# Designing a minibinder around an arginine of an eL8-family protein

Let's begin with an arginine. It sits on a helix of our target, a Lactobacillaceae protein with a ribosomal protein eL8/eL30/eS12/Gadd45 domain, and our 73-residue minibinder surrounds it with backbone hydrogen bonds and a salt bridge.

Here is the target: MGQSNSEQQRVLQLLGLIRRAGQLVTGSELVLRGIQKEQVNYVFVASDSSATTRKQFTDKCNSHKIELSFDFNRTQLSVAIGIQRSVVAVTGKGFSKKIAQLLK

And here is the starting binder: SSEAREFFENLLLAEESAYARYYPALLRPEPGSLSAEELAAYLRVVERFLIREYGFSPEEAREFTDKIARNAQ

Co-folded model of the target and the binder:
């Protein structure tokens, strides 16, 4: 088992703090720009997004070598950060590294 | 403010599992709505959570809470 339910919950809780630290970019358009400019280091796309959306972000993140997770649905991401979002990205490298460690 | 102070101080004294239980409540208060004293207490609790729950070094935790403080203003 690559990650437990408790480690997934810890990542969701960290996302709220990351937003308060000003190191979160949210929304599909802004995140895509962040990927293109390589200003984000870890991307979350809601698992219940369309196959088209999931493929779009997979292709973009792969081409820019940016980490991507589908571990959380829209509700989980939205509750964690306090606004309704299907796509969220972390700009801080330190936070991104910690998230990668928790979700590996 | 004395009520908020007591809450944060109790979190600092609580067992490790109590930190996990109270963590969602810590994420909900907007730092910009806190008084300076409340913000300082909040940041100390967050710093302790980062060290204990996420294994951050004290230096990393302080850098993180400094960013929260700057972003709140």
């Amino acid at each position: 088992m690559g990650q437990s339910n408790s480690e997934q919950q810890r990542v969701l809780q960290l996302l709220g703090l990351i937003r308060r630290a000003g190191q979160l970019v949210t929304g599909s358009e802004l995140v895509l720009r962040g990927i293109q400019k390589e200003q984000v280091n870890y991307v979350f796309v809601a698992s219940d997004s369309s196959a088209t959306t999931r493929k779009q972000f997979t292709d973009k993140c792969n081409s820019h070598k940016i980490e991507l997770s589908f571990d959380f649905n829209r509700t989980q991401l939205s509750v964690a950060i306090g606004i309704q979002r299907s796509v969220v990205a972390v700009t801080g490298k330190g936070f991104s590294k910690k998230i990668a460690q928790l979700l590996k | 403010s004395s009520e908020a102070r007591e809450f944060f101080e109790n979190l600092l004294l609580a067992e490790e599992s109590a930190y996990a239980r109270y963590y969602p409540a810590l994420l909900r208060p907007e730092p910009g709505s806190l008084s300076a004293e409340e913000l300082a207490a909040y940041l100390r609790v967050v710093e302790r959570f980062l060290i204990r729950e996420y294994g951050f070094s004290p230096e990393e935790a302080r850098e993180f809470t400094d960013k929260i403080a700057r972003n709140a203003q």

Every structure and outcome I describe is a model's prediction, untested by experiment.

That arginine is the target's Arg20, held by the end of binder helix 2, the following loop and helix 4. Nearby, binder side chains cover the target's hydrophobic Leu14, Leu17 and Phe95. Each mutant is made from the current lead, the best design so far, and compared with it.

## Helices 2 and 3 near target Leu17

We start with F49Q in helix 3, where the binder's Phe49 has no consistent target contact. Per the model, this substitution probably impairs recognition of the target. No reliable bound arrangement emerges. Perhaps the phenylalanine supports this version of the binder's fold, but the contacts cannot tell us.

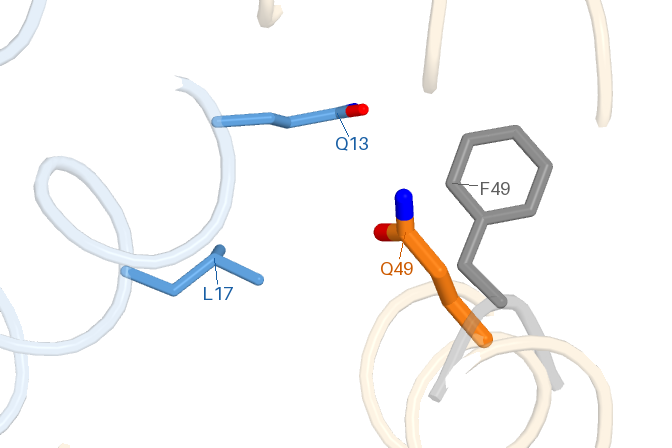
F49Q is shown near target Gln13 and Leu17, with the old side chain gray, the new one orange and target residues blue. These views use one predicted model apiece and draw its polar contacts as dashes; the discussion ignores those that don't recur across predictions.

L27G removes a helix 2 side chain that rests on target Leu17, at a position whose backbone hydrogen-bonds to Arg20. Predicted affinity stays level, and we keep the current lead. Gly27 preserves the hydrogen bond, although binder Tyr23 stops leaning on target Gln13. The backbone seems to be what matters here.

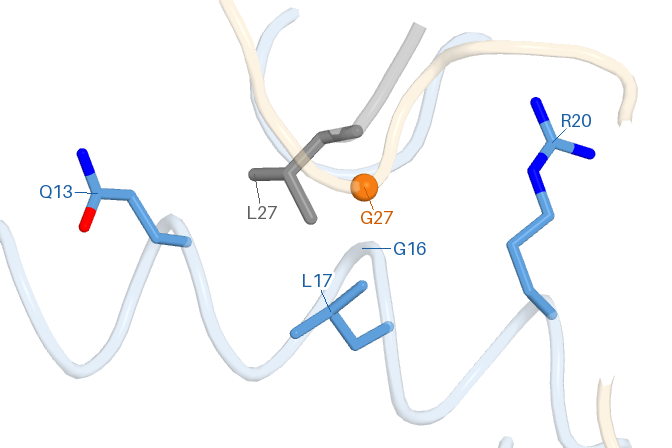
L27G is shown with target Gln13, Gly16, Leu17 and Arg20.

P24N replaces a helix 2 proline that only grazes target Gln13. Following this substitution, the binder is expected to bind about as tightly as the current lead, which stays. Asn24 finds no lasting contact, and binder Asn71 loses its packing against Arg20, apparently at little cost.

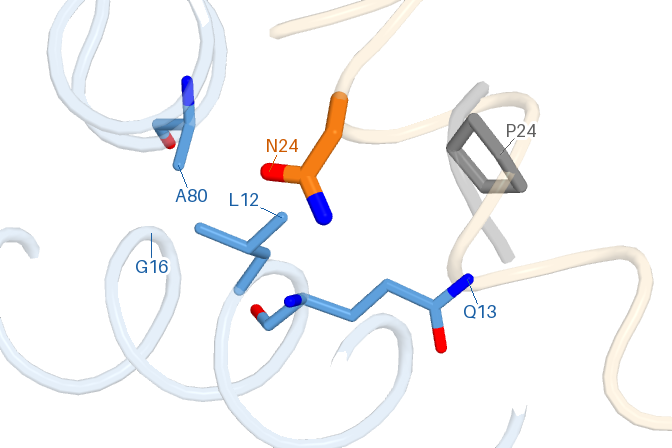
P24N is shown with target Leu12, Gln13, Gly16 and Ala80.

Now R28N, at the end of helix 2. The binder's Arg28 hydrogen-bonds to the backbone of target Val79 and, through its own backbone, to Arg20. The model suggests that recognition probably remains intact, and the current lead is unchanged. Asn28 keeps neither bond, so both look dispensable in this setting.

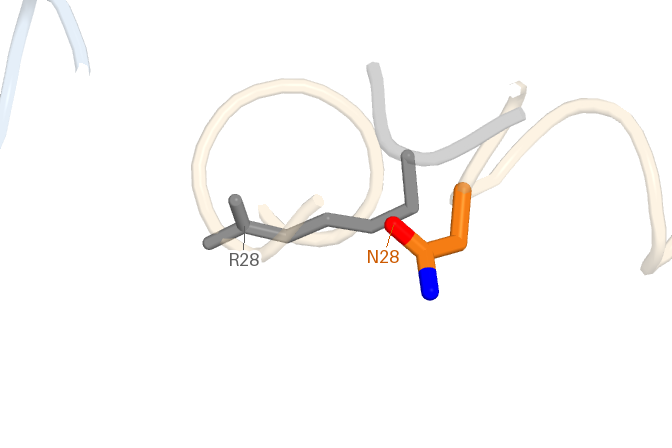
R28N is shown with the old binder laid onto the new pose and no target residue close enough to draw.

## Helix 4 and the hydrophobic face

Consider P24A+Y54P+F64W+N71Q. Binder Pro24 grazes target Gln13, while Tyr54 in helix 3 lies against Arg10, Leu14 and Leu102 and hydrogen-bonds with Arg10 and Lys98. In helix 4, Phe64 covers target Leu17, Ile18, Ala21 and Phe95, and Asn71 meets Arg20 and Ala21.

Predicted affinity falls steeply, and the model cannot place the binder with confidence. Proline could both disturb helix 3 and remove its broad aromatic contact, but we cannot separate the four substitutions.

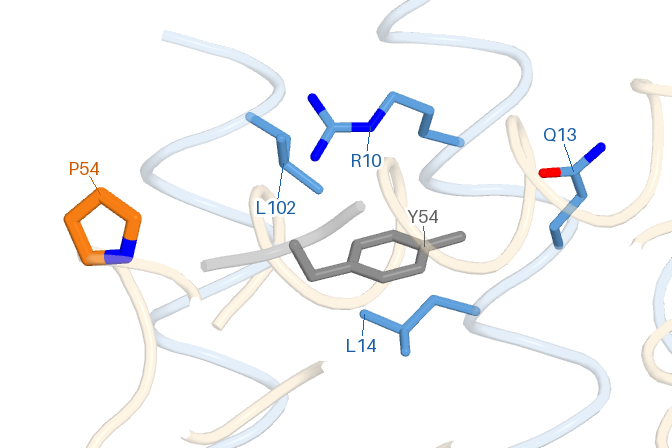
Y54P is shown with target Arg10, Gln13, Leu14 and Leu102, with the mutant laid onto the earlier design's pose.

Next comes L27Q+L50Y+K67W+I68Q. Binder Leu27 contacts target Leu17 and Arg20, and Leu50 in helix 3 brushes Leu14 and Leu17. In helix 4, Lys67 skims target Arg20, Ala21 and Gln23, while Ile68 sits against Arg20 and Ala21.

This binder is predicted to bind far less tightly, and no convincing complex forms. Making two hydrophobic contacts polar while adding two bulky rings may spoil the fit, though no single substitution can be blamed.

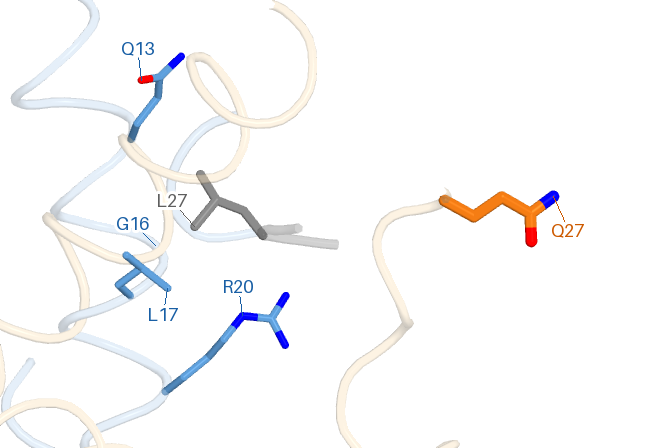
L27Q is shown with target Gln13, Gly16, Leu17 and Arg20, with the mutant laid onto the earlier design's pose.

A20L+L50F+K67Y+I68E changes the same Leu50, Lys67 and Ile68, along with the binder's Ala20, which just reaches target Gln13 from helix 2. Per the model, this combination probably impairs recognition severely. The binding geometry becomes uncertain. A charge in Ile68's packed position could be costly, but that is one possibility among several.

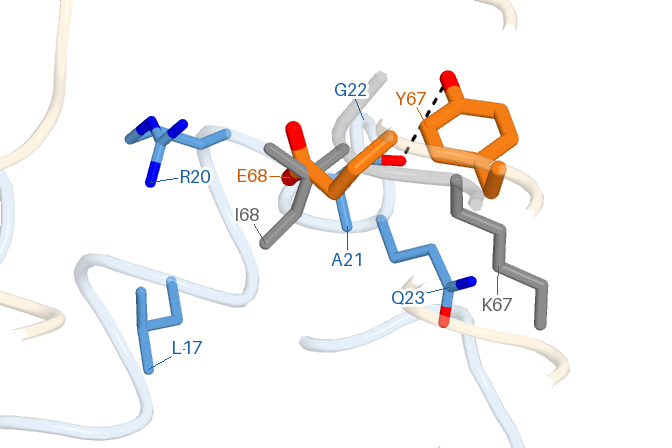
K67Y+I68E is shown with target Leu17, Arg20, Ala21, Gly22 and Gln23.

With N71D, we change a helix 4 residue that hydrogen-bonds to the backbone of target Arg20 and nestles against Arg20 and Ala21. Computed affinity falls, with no dependable bound structure. Asparagine's side chain can donate a hydrogen bond to a backbone carbonyl and aspartate's cannot, which may explain the loss.

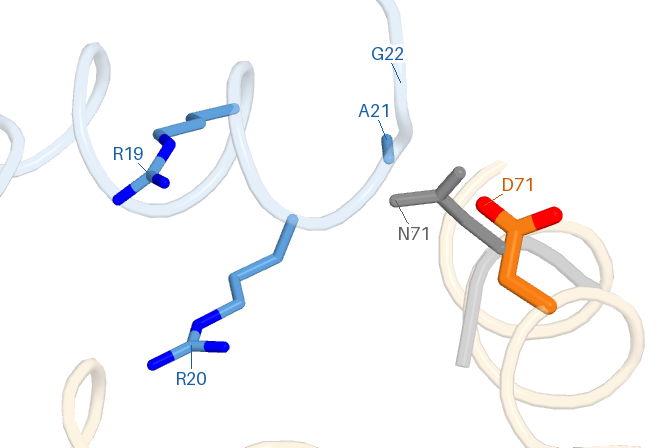
N71D is shown with target Arg19, Arg20, Ala21 and Gly22.

## The loop around target Arg20

Still working from the starting design, we come to P29V. The binder's Pro29 hydrogen-bonds to target Arg20 through its backbone. Following this substitution, the binder is expected to bind far more tightly, and it becomes the current lead.

Val29 makes the same bond, so the contacts do not explain the gain. Perhaps releasing proline's ring constraint lets the loop settle more comfortably around the arginine.

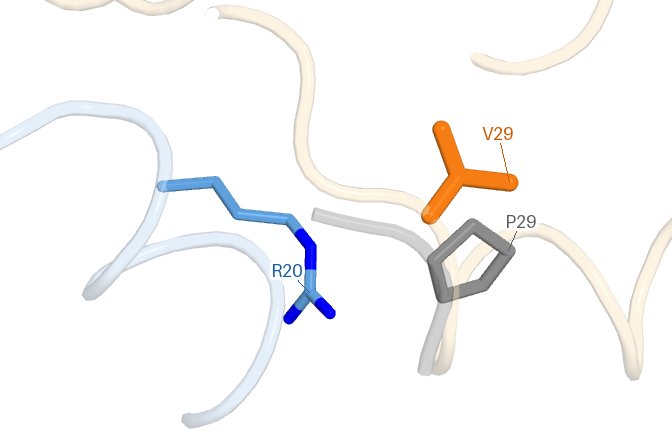
P29V is shown with target Arg20.

Next door, E30A replaces a glutamate that, in the current lead, forms salt bridges with target Arg19 and Arg20. The model says this probably impairs recognition. Ala30 hardly reaches Arg20, and the likely cost is the loss of a negative charge beside two positive ones.

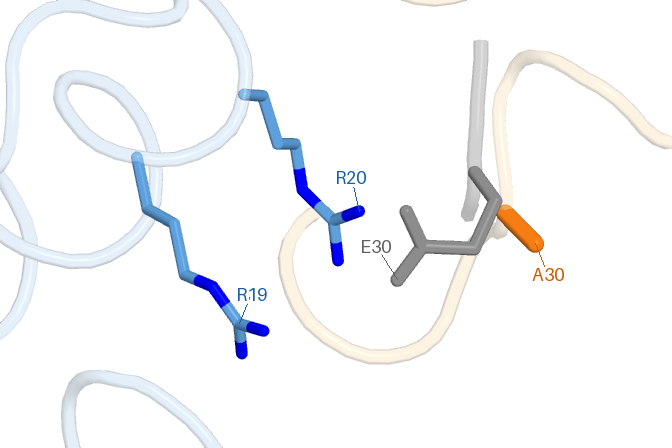
E30A is shown with target Arg19 and Arg20.

## The hydrophobic patch and its rim

L50D changes the helix 3 leucine that brushes target Leu14 and Leu17. For this mutant, predicted affinity falls.

Asp50 gains a hydrogen bond to target Gln13, and binder Glu60 gains a salt bridge to Lys98. But binder Phe49 leaves target Leu17, which it contacts in the current lead, and Tyr54 loses its hydrogen bonds with Arg10 and Lys98. New polar contacts apparently cannot pay for a charge beside hydrophobic surface.

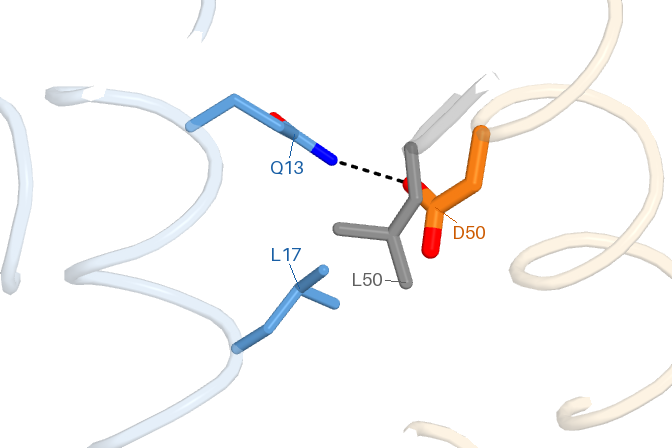
L50D is shown with target Gln13 and Leu17, with the old binder laid onto the new pose.

K67L replaces the helix 4 lysine, which now rests on target Ala21. This binder is predicted to bind more tightly and becomes the current lead, carrying P29V+K67L.

Leu67 contacts target Ala21 and Gln23. Binder Leu50 settles onto target Leu17, while binder Phe64 trades Leu17, Ile18 and Ala21 for Gly94. A nonpolar side chain plausibly suits Ala21's methyl group better, though the wider repacking may contribute.

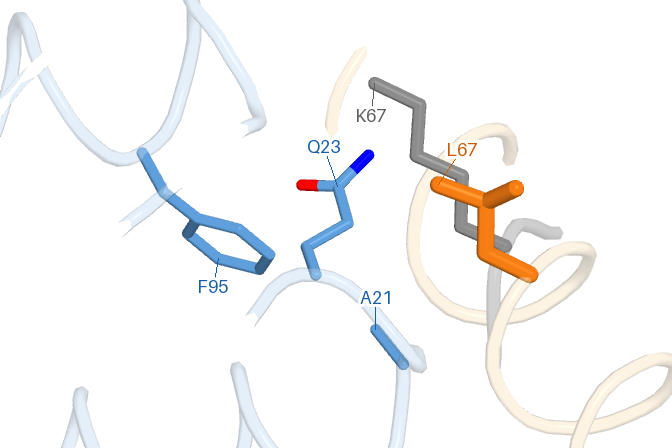
K67L is shown with target Ala21, Gln23 and Phe95.

Now take L27G+E47R+F49Q+L50F. Binder Leu27 currently lies against target Gln13, Gly16 and Leu17, with its backbone bonded to Arg20. In helix 3, Glu47 has no regular target partner, while Phe49 and Leu50 both touch Leu17. Per the model, the combination probably enhances recognition, and all four substitutions join the current lead.

Phe50 spans target Leu14, Leu17 and Phe95, and binder Tyr54 gains a hydrogen bond to Leu14's backbone. Gly27 keeps its bond, Arg47 finds no steady partner, and Gln49 only skims target Gln13 and Leu17. Some contacts disappear, including binder Glu30's salt bridge to Arg19.

It is tempting to credit Phe50, but these substitutions arrive together. And remember that F49Q alone, and L50F in other company, fared worse. Context evidently matters.

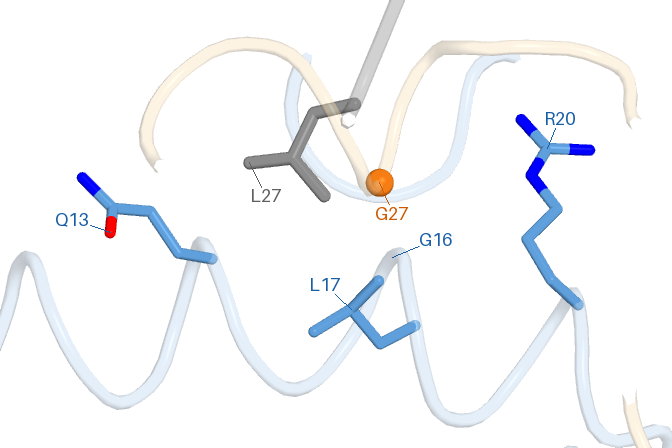
L27G is shown with target Gln13, Gly16, Leu17 and Arg20.

Y23W enlarges a helix 2 residue that by now only grazes target Gln13. Modelled affinity falls relative to the current lead. Trp23 presses against Gln13 and makes a backbone hydrogen bond to it, but binder Tyr54 loses its bond to target Leu14. The larger ring may nudge the binder out of its preferred position.

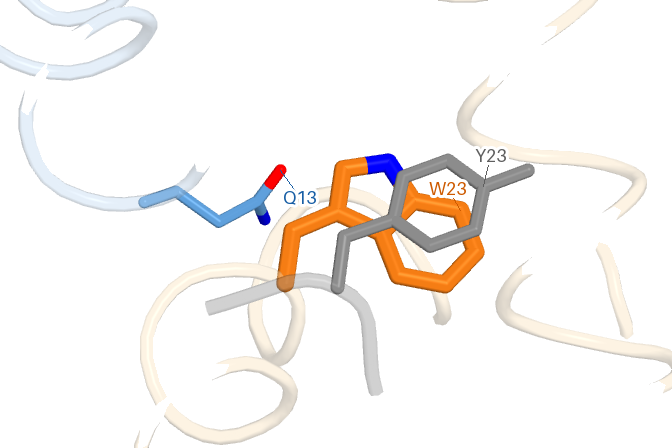
Y23W is shown with target Gln13.

In L26N+E30M+Y54F+F64V, we change binder Leu26, which brushes target Leu17 from helix 2, and Glu30, which pairs with Arg20. Binder Tyr54 contacts target Arg10, Leu14, Lys98 and Leu102, and Phe64 rests on Phe95.

This binder is expected to bind far less tightly, and its placement is unresolved. It gives up a charge, a hydrogen-bonding hydroxyl and hydrophobic bulk at once, so any of these could contribute.

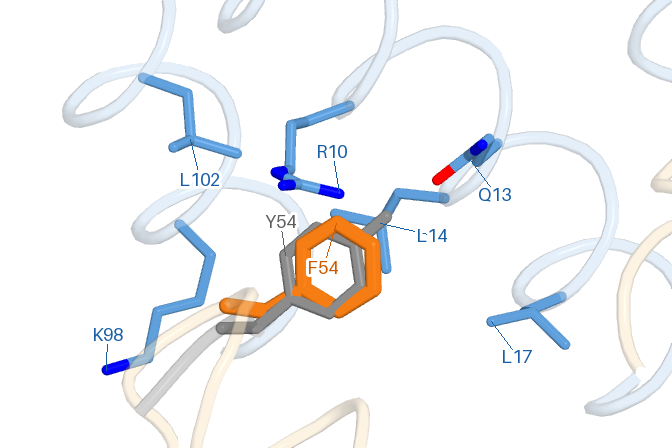
Y54F is shown with target Arg10, Gln13, Leu14, Leu17, Lys98 and Leu102.

G27H puts a side chain where the binder offers only a backbone hydrogen bond to target Arg20. According to the model, this probably impairs recognition. His27 keeps the bond and touches target Gln13 and Leu17, and binder Glu30 regains Arg19, but Tyr54 loses its packing against target Lys98. The contacts give no clear explanation, though histidine may shift how the binder sits.

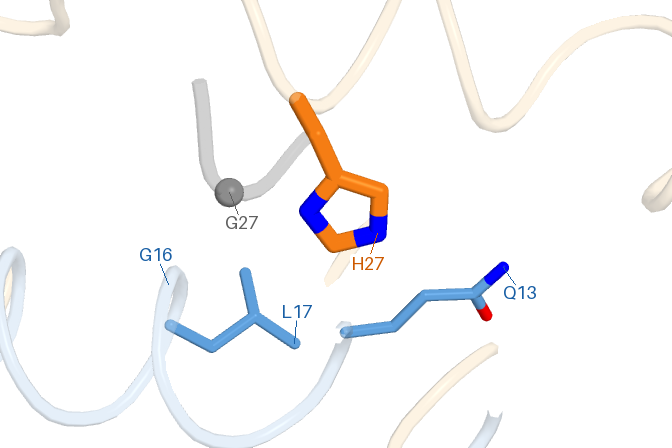
G27H is shown with target Gln13, Gly16 and Leu17.

F50M swaps the helix 3 ring that spans target Leu14, Leu17 and Phe95 for a flexible chain. Predicted affinity falls. Met50 keeps Leu14 and Phe95 but misses Leu17, and binder Tyr54 again loses its packing against Lys98. Binder Arg28, Gln49 and Phe64 pick up target Val79, Gln13 and Leu17, respectively, apparently without compensating. The broad ring probably fills this patch better.

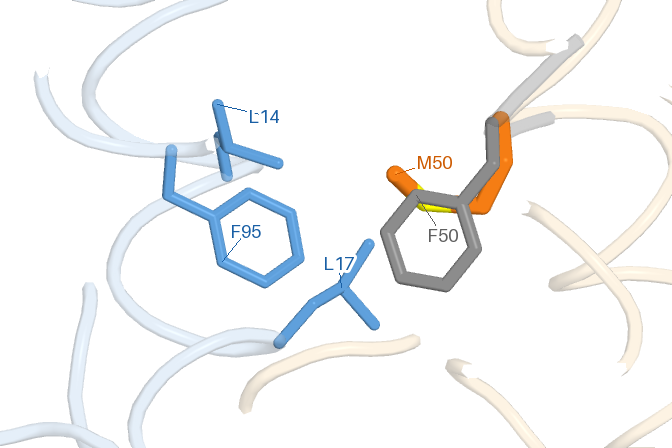
F50M is shown with target Leu14, Leu17 and Phe95.

## The whole interface

The best design carries L27G+P29V+E47R+F49Q+L50F+K67L. Its interface is modelled with confidence, and it is predicted to bind far better than the starting design.

Here is its sequence: SSEAREFFENLLLAEESAYARYYPALGRVEPGSLSAEELAAYLRVVRRQFIREYGFSPEEAREFTDLIARNAQ

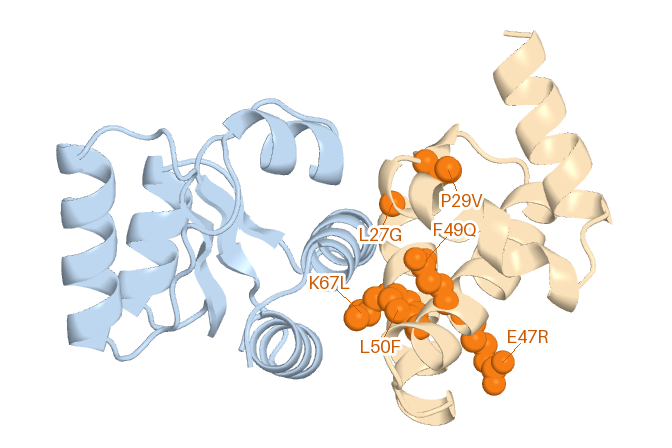
The final complex is shown with the target pale blue, the binder pale orange and the side chains that differ from the start as orange spheres.

So what does this target want? Around its Arg20, the predictions favor backbone hydrogen bonds from binder positions 27 and 29, with valine preferred to proline at 29. They also favor a negative charge at 30 and a neutral hydrogen-bond donor at 71. Beside target Ala21, they prefer leucine to lysine at 67, next to the retained Ile68.

Over target Leu14, Leu17 and Phe95, they favor hydrophobic cover, with phenylalanine at binder position 50 supported by Val46, Phe56 and Phe64. Binder Tyr54 combines packing with hydrogen bonds to the target's backbone. It is never changed alone, but several poorer mutants disturb its contacts.

The predictions argue against aspartate at 50 or 71, against removing the charge at 30, and against tryptophan at 23 or histidine at 27. Those two rings add local contacts and still lower predicted affinity, so judge each new contact by what happens across the rest of the interface.